Substitutions in a nanobody designed against a Dyella G39P domain

The target was the replicative helicase inhibitor G39P N-terminal domain-containing protein from Dyella: MPATRLEIELLLNNLDNAMPRLLNDNQGIEFWVEFLQRADAIKEQVTLDHYEWVSTRIDEIPMKYGMVPPSCWMSV

The starting nanobody, numbered sequentially along its chain, was: QVQLVESGGGLVQPGGSLRLSCAASGFTISNAIMGWYRQAPGKQRELVARFLSERSTRYADSVKGRFTISGDNAKNTVYLQMNSLKPEDTAVYYCNALRYDDSRGEFGNTYWGQGTQVTVSS

A model of the two together, with the target as the first chain:
Amino acid sequence: MPATRLEIELLLNNLDNAMPRLLNDNQGIEFWVEFLQRADAIKEQVTLDHYEWVSTRIDEIPMKYGMVPPSCWMSV
Amino acid sequence: QVQLVESGGGLVQPGGSLRLSCAASGFTISNAIMGWYRQAPGKQRELVARFLSERSTRYADSVKGRFTISGDNAKNTVYLQMNSLKPEDTAVYYCNALRYDDSRGEFGNTYWGQGTQVTVSS
Repeated sequence: MPATRLEIELLLNNLDNAMPRLLNDNQGIEFWVEFLQRADAIKEQVTLDHYEWVSTRIDEIPMKYGMVPPSCWMSV
Repeated sequence: QVQLVESGGGLVQPGGSLRLSCAASGFTISNAIMGWYRQAPGKQRELVARFLSERSTRYADSVKGRFTISGDNAKNTVYLQMNSLKPEDTAVYYCNALRYDDSRGEFGNTYWGQGTQVTVSS
């Protein structure tokens, strides 16, 4: 069954809260390997009606740390 | 300097298989997000699959379970194994690379191959 909005919000918060550890443990492109793996797992639980706002929230997480997400090629 | 060369396209009957290759030079594929896109006549180009590592792949819904993207770091090449092909898979398939710039700590440069034609027809 697809995740509810509340369950999706919890998944997004968990990803956001993991950021300091992900950044500390992973250098360079390895951070993106770990981050995108987790981001994709969230997206797999999301129905079409939630996809845009979830994608935006996911992109905002690394942006809070001054990082540019690779979303520009992923939207093609 | 940076080059992406696709190969493996062709004519195949419905239900058949093809394996596309994208040989990269001028950078290492382990330092890029690699992807396959396709464009059918009269349609917009769409993502088919992307590969960052064995643990970080993503597929378009229309190809899940039928297509597999993989990488071979020793050959600096990315593959798209296409099984159970359908007429709607007919398109030009393009390899794409989004390079990671270690000095900036971010992705920056995007590169495209010239494309390889895949035609699925009786």

All structures and binding outcomes here are computer predictions, and none was measured in an assay.

Mutant 1. The combined effect of L to I at position 52 (CDR2) and F to W at position 107 (CDR3) was predicted to be favorable. Binder I52 kept the contacts with target I29 and V33 but exchanged W32 for L36. The larger ring of binder W107 still lay against target I29, W32 and P70 and also reached P69. Fuller coverage of this nonpolar surface may have helped, although the pairing left the credit uncertain. The mutant became the working design.

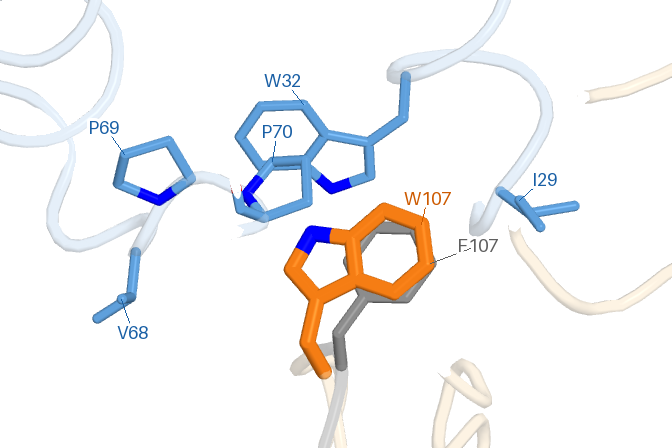
F to W at position 107 beside target I29, W32, P69 and P70, with the old side chain gray, the new one orange and target residues blue. Throughout, dashed lines are the polar contacts of just the one model drawn; the text counts only contacts that most of the models share.

Mutant 2. For I to R at position 52 with Y to W at position 100 (CDR3), the predicted effect on binding was strongly unfavorable. Binder R52 formed a salt bridge with target E30 but left L36, while binder W100 touched target G28, I29 and W32 as the tyrosine had. The nanobody shifted, taking its I33 off target P70. A long, charged residue may have fitted poorly among nonpolar neighbors, but the tryptophan could also have been responsible. Neither was kept.

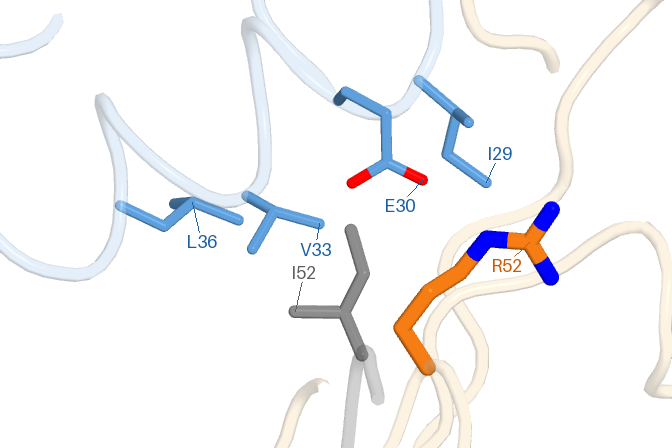
I to R at position 52, with target I29, E30, V33 and L36.

Mutant 3. With Y to R at position 59 (CDR2) and L to V at position 98 (CDR3), one would expect weaker binding than with the working design. Either residue at position 59 only grazed target V76. The shorter binder V98 touched target C72 in place of P70, and binder R58 lost its packing against target K43. Leucine's reach to the proline may have mattered, though neither substitution was tested alone. Both were dropped.

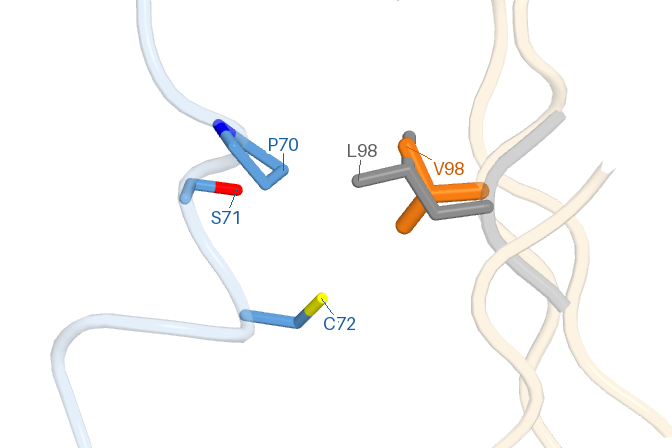
L to V at position 98, with target P70, S71 and C72.

Mutant 4. According to the prediction, S to T at position 56 and R to E at position 58, both in CDR2, would make binding much weaker. Binder T56 rested on target L36, which serine had only brushed. Binder R58 had packed against target D40, K43 and V76, formed a salt bridge with E44 and hydrogen-bonded to Y51. Glutamate lost all of this and brought a negative charge near target D40. The nanobody moved, and the salt bridge between its R50 and target D40 broke. Charge repulsion was a plausible cause, and the pair was discarded.

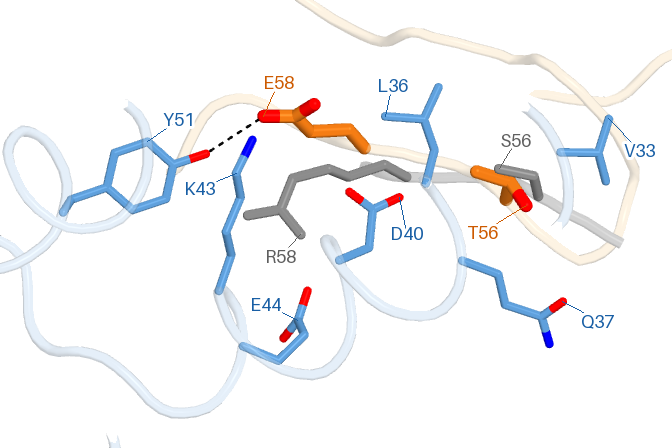
R to E at position 58 and S to T at position 56, with target L36, D40, K43, E44 and Y51.

Mutant 5. The variant with R to K at position 58 and W to F at position 107 was built from the working design and was predicted to be by far the weaker binder. Binder K58 retained the positive charge but only a glancing contact with target Y51, perhaps because lysine lacks arginine's broad array of hydrogen-bond donors. Binder F107 lost target P69 and gained W73. Either change could have caused the decline, and neither was retained.

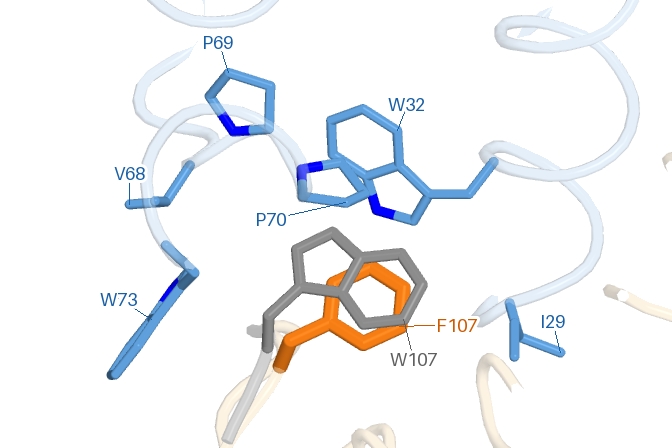
W to F at position 107, with target I29, W32, P69, P70 and W73.

Mutant 6. The modelled effect of S to H at position 56 was about neutral. Histidine packed against target L36, and binder R58 gained a salt bridge with target D40. However, binder I52 lost target L36, and other packing against target K43 and V76 disappeared. Gains and losses apparently balanced, and serine stayed.

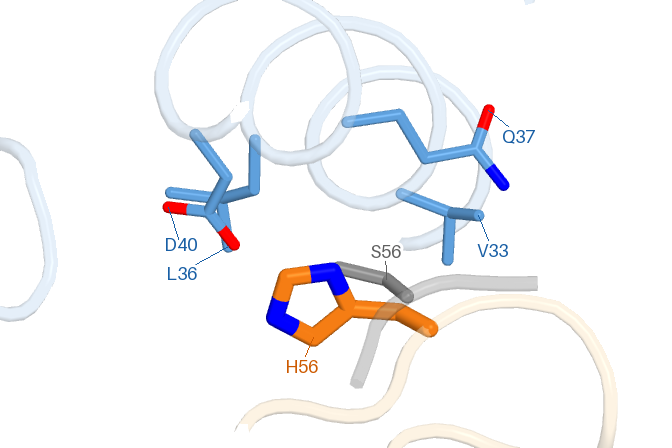
S to H at position 56, with target V33, L36, Q37 and D40.

Mutant 7. The prediction for S to T at position 53 (CDR2) showed essentially no effect on binding. Both side chains merely skimmed target V33, so the added methyl group seemed to have little to bury. Binder I52 again lost target L36, without evident cost. The working design was unchanged.

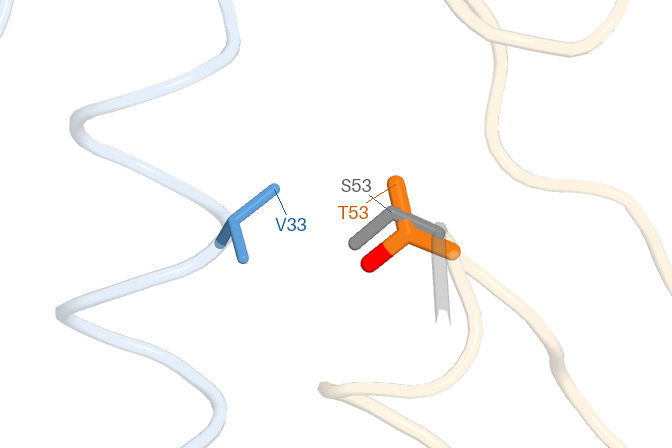
S to T at position 53, with target V33.

Mutant 8. One would expect the variant with R to N at position 50 (CDR2) to bind more tightly than the working design. Asparagine gave up the salt bridge with target D40 but still packed against W73. Binder I52 and S56 now also met target W73, and binder R58 hydrogen-bonded to that residue's backbone while leaving K43 and E44. The shorter side chain probably let CDR2 close around the tryptophan, which seemed to outweigh the lost salt bridges. This mutant became the working design.

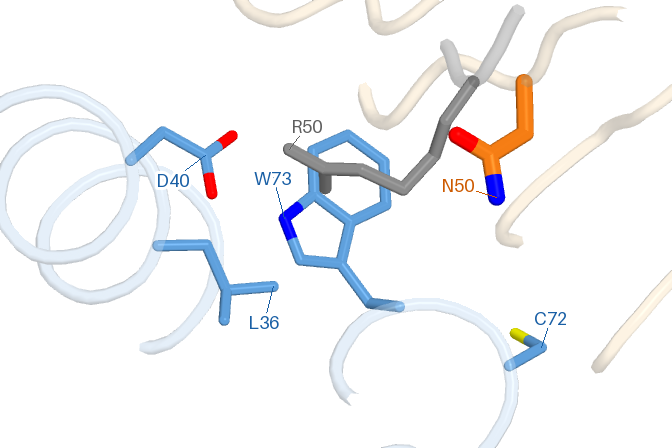
R to N at position 50, with target L36, D40, C72 and W73.

Mutant 9. On the computed result, A to P at position 32 (CDR1) would make binding far weaker. Alanine had touched target I29 only lightly, and proline made no lasting contact. So small a loss did not explain the outcome. Proline restricts the backbone and removes an amide hydrogen, so it may have disturbed the loop. Alanine was kept.

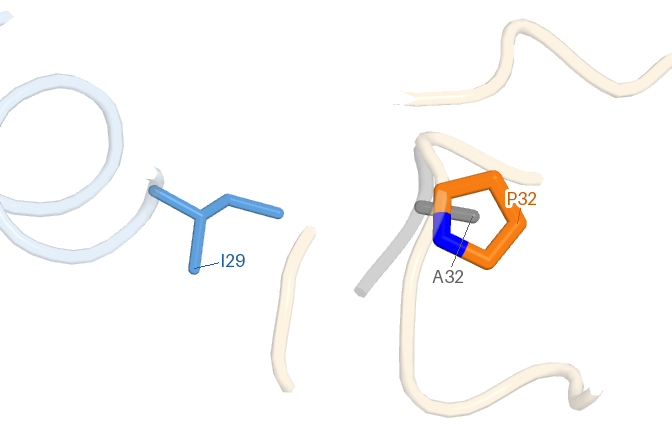
A to P at position 32, with target I29.

Mutant 10. The variant carrying only W to F at position 107 was predicted to be a much weaker binder than the working design. Both rings packed against target I29, W32 and P70, so the partners alone did not account for the difference. The larger indole probably covered them more completely. This isolated test supported a role for binder W107 in mutants 1 and 5, and tryptophan remained.

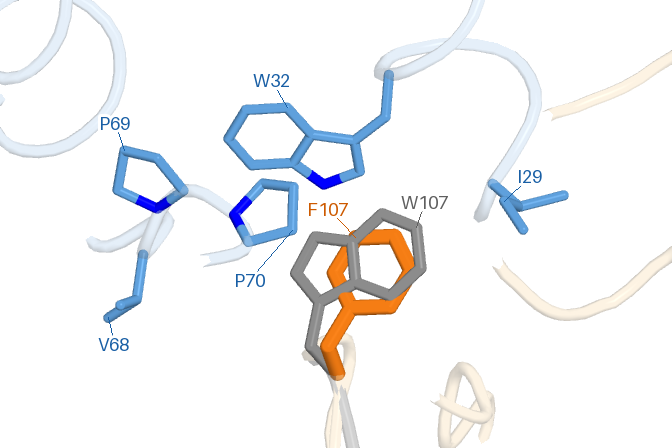
W to F at position 107, with target I29, W32 and P70.

Mutant 11. The predicted effect of I to R at position 52 with R to A at position 58 was severely detrimental. In the working design, binder I52 lay against target I29, W32, V33 and W73, while binder R58 hydrogen-bonded to the backbone of target C72, W73 and V76. The mutant could not be placed reliably on the target, so its contacts were unknown. Disturbing both a nonpolar and a polar anchor was a likely cause. The pair was rejected.

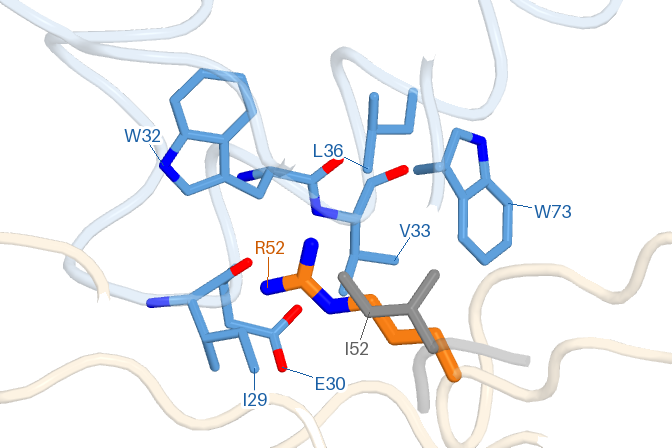
I to R at position 52, laid onto the working design's pose, with target I29, E30, W32, V33 and W73.

Mutant 12. Y to T at position 100 was computed to have a strongly unfavorable effect. Tyrosine had covered target G28, I29 and W32, whereas threonine reached only I29. New hydrogen bonds elsewhere, to target W32 and the backbone of V68 and C72, did not compensate. The site appeared to need a broader side chain, and tyrosine was retained.

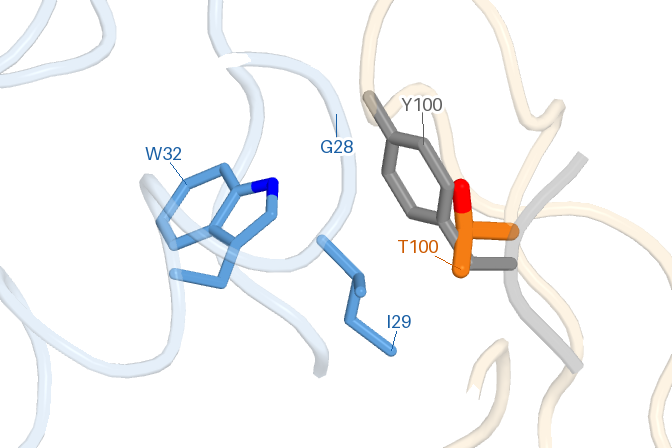
Y to T at position 100, with target G28, I29 and W32.

Mutant 13. After R to F at position 58, one would expect far weaker binding than from the working design. The binding orientation became too uncertain to assign contacts. Phenylalanine's side chain cannot donate the hydrogen bonds that arginine made to the target backbone at C72, W73 and V76, which may have been the reason. This isolated a cost of replacing binder R58, and arginine stayed.

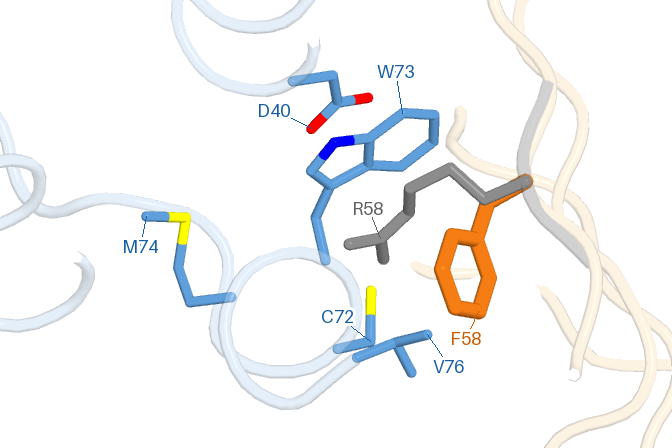
R to F at position 58, laid onto the working design's pose, with target D40, C72, W73 and V76.

Mutant 14. By the prediction, I to F at position 52 would make binding weaker. Phenylalanine kept the contacts with target I29, W32, V33 and W73 and added L36. Touching more of the target was therefore not enough, and the rigid ring may have crowded a site better shaped for isoleucine. It was not adopted.

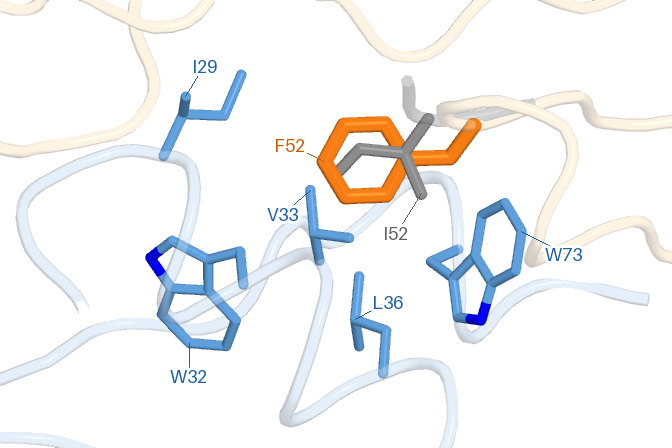
I to F at position 52, with target I29, W32, V33, L36 and W73.

Mutant 15. Built from the working design, the variant with N to D at position 31 (CDR1) and F to L at position 51 (CDR2) was predicted to be the weaker binder. Before and after, binder position 31 only brushed target I29, and binder position 51 did likewise with target W73. The contacts offered no explanation, and both substitutions were dropped.

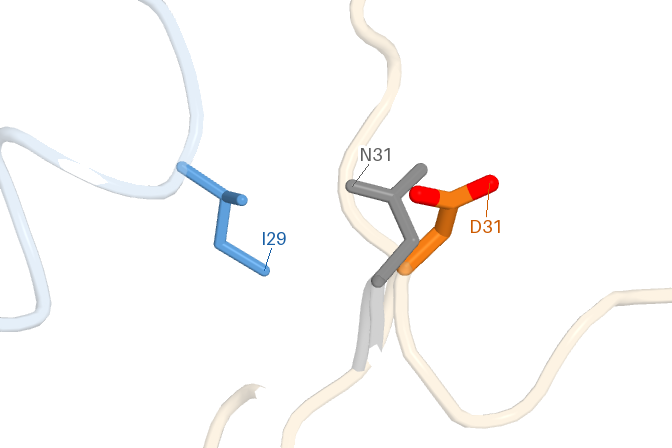
N to D at position 31, with target I29.

Mutant 16. The modelled effect of Y to L at position 100 was highly detrimental. Leucine reached target G28, I29 and W32 just as tyrosine had, and binder R58 even gained a salt bridge with target D40. Together with mutant 12, this suggested that tyrosine's flat ring or its hydroxyl group mattered beyond simple nonpolar contact. Tyrosine was kept.

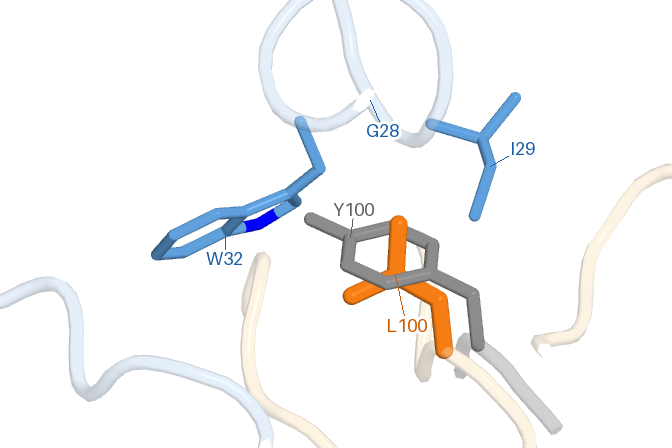
Y to L at position 100, with target G28, I29 and W32.

Mutant 17. For S to L at position 56 with W to F at position 107, the computed effect was unfavorable. Binder L56 added target V33, L36 and Q37 to serine's contact with W73, while binder F107 had the same partners as tryptophan. The decline was smaller than with phenylalanine alone in mutant 10, so leucine may have offset part of it. Neither was carried forward.

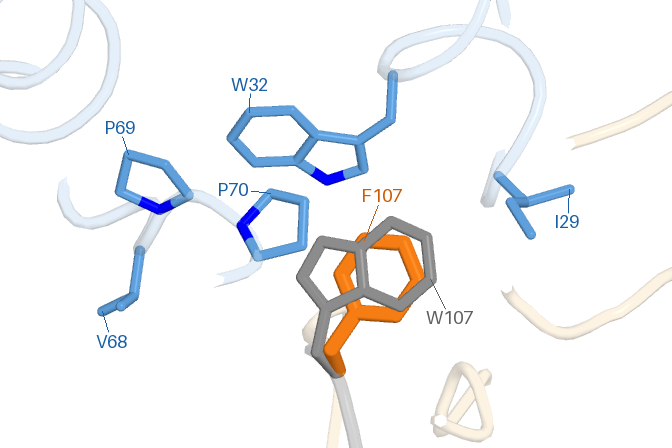
W to F at position 107, with target I29, W32 and P70.

Mutant 18. One would expect the variant with S to I at position 56 to bind about as tightly as the working design. Isoleucine extended from target W73 to V33, L36 and Q37. There was evidently room for a larger residue, but extra nonpolar contact at this partly polar site seemed to bring little by itself. Serine remained.

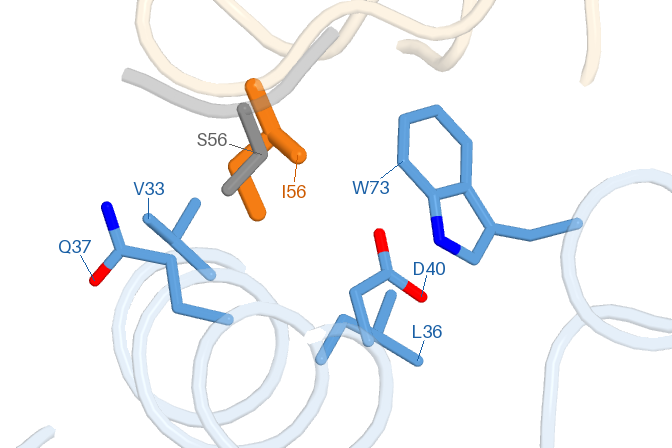
S to I at position 56, with target V33, L36, Q37 and W73.

Mutant 19. On this prediction, S to H at position 56 would make binding stronger. Histidine packed against target L36, Q37, D40 and W73 and formed a hydrogen bond to D40, which isoleucine could not do. The same substitution had been neutral in mutant 6, when binder R50 still engaged target D40. Asparagine at position 50 had probably freed the aspartate for histidine. The mutant became the working design.

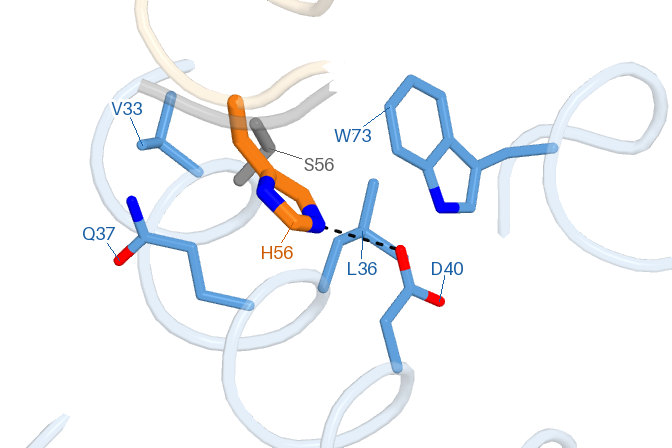
S to H at position 56, with target L36, Q37, D40 and W73.

Mutant 19 was the best design overall, with a confidently modelled interface and far stronger predicted binding than the starting nanobody. It carried R to N at position 50, L to I at position 52, S to H at position 56 and F to W at position 107.

Its sequence was: QVQLVESGGGLVQPGGSLRLSCAASGFTISNAIMGWYRQAPGKQRELVANFISERHTRYADSVKGRFTISGDNAKNTVYLQMNSLKPEDTAVYYCNALRYDDSRGEWGNTYWGQGTQVTVSS

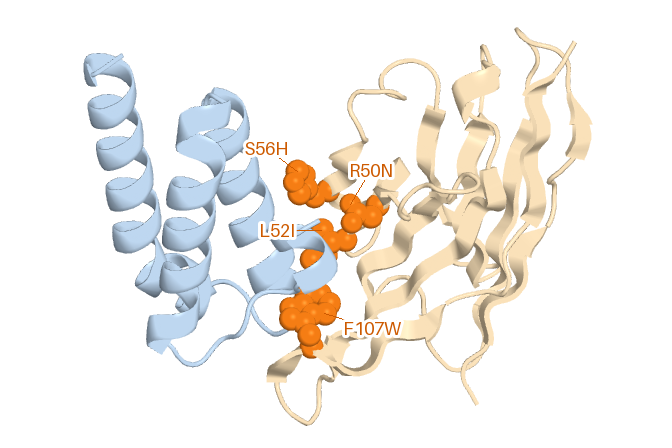
The whole final complex, with the target pale blue, the binder pale orange and side chains that differ from the start as orange spheres.

For this target, the predictions favored close coverage of the nonpolar surface formed by I29, W32, V33, P70 and W73. On the binder, this meant tyrosine at position 100, tryptophan at 107 and a compact aliphatic residue such as isoleucine at 52, with I33 and L98 resting on target P70 and C72. Among the polar binder positions, they favored a short asparagine at 50 combined with histidine at 56 to hydrogen-bond to target D40, and arginine at 58 to engage the target backbone at C72 and W73. Binder R55, never varied, formed salt bridges with target E30 and E34.

The predictions argued against smaller side chains at binder positions 100 and 107, phenylalanine at 52 or 58, and proline at 32. Arginine at 52 and the other replacements at 58 also fared badly, though they were tested only alongside other substitutions. An added contact or salt bridge did not by itself ensure better predicted binding, and the value of a substitution could depend on its neighbors.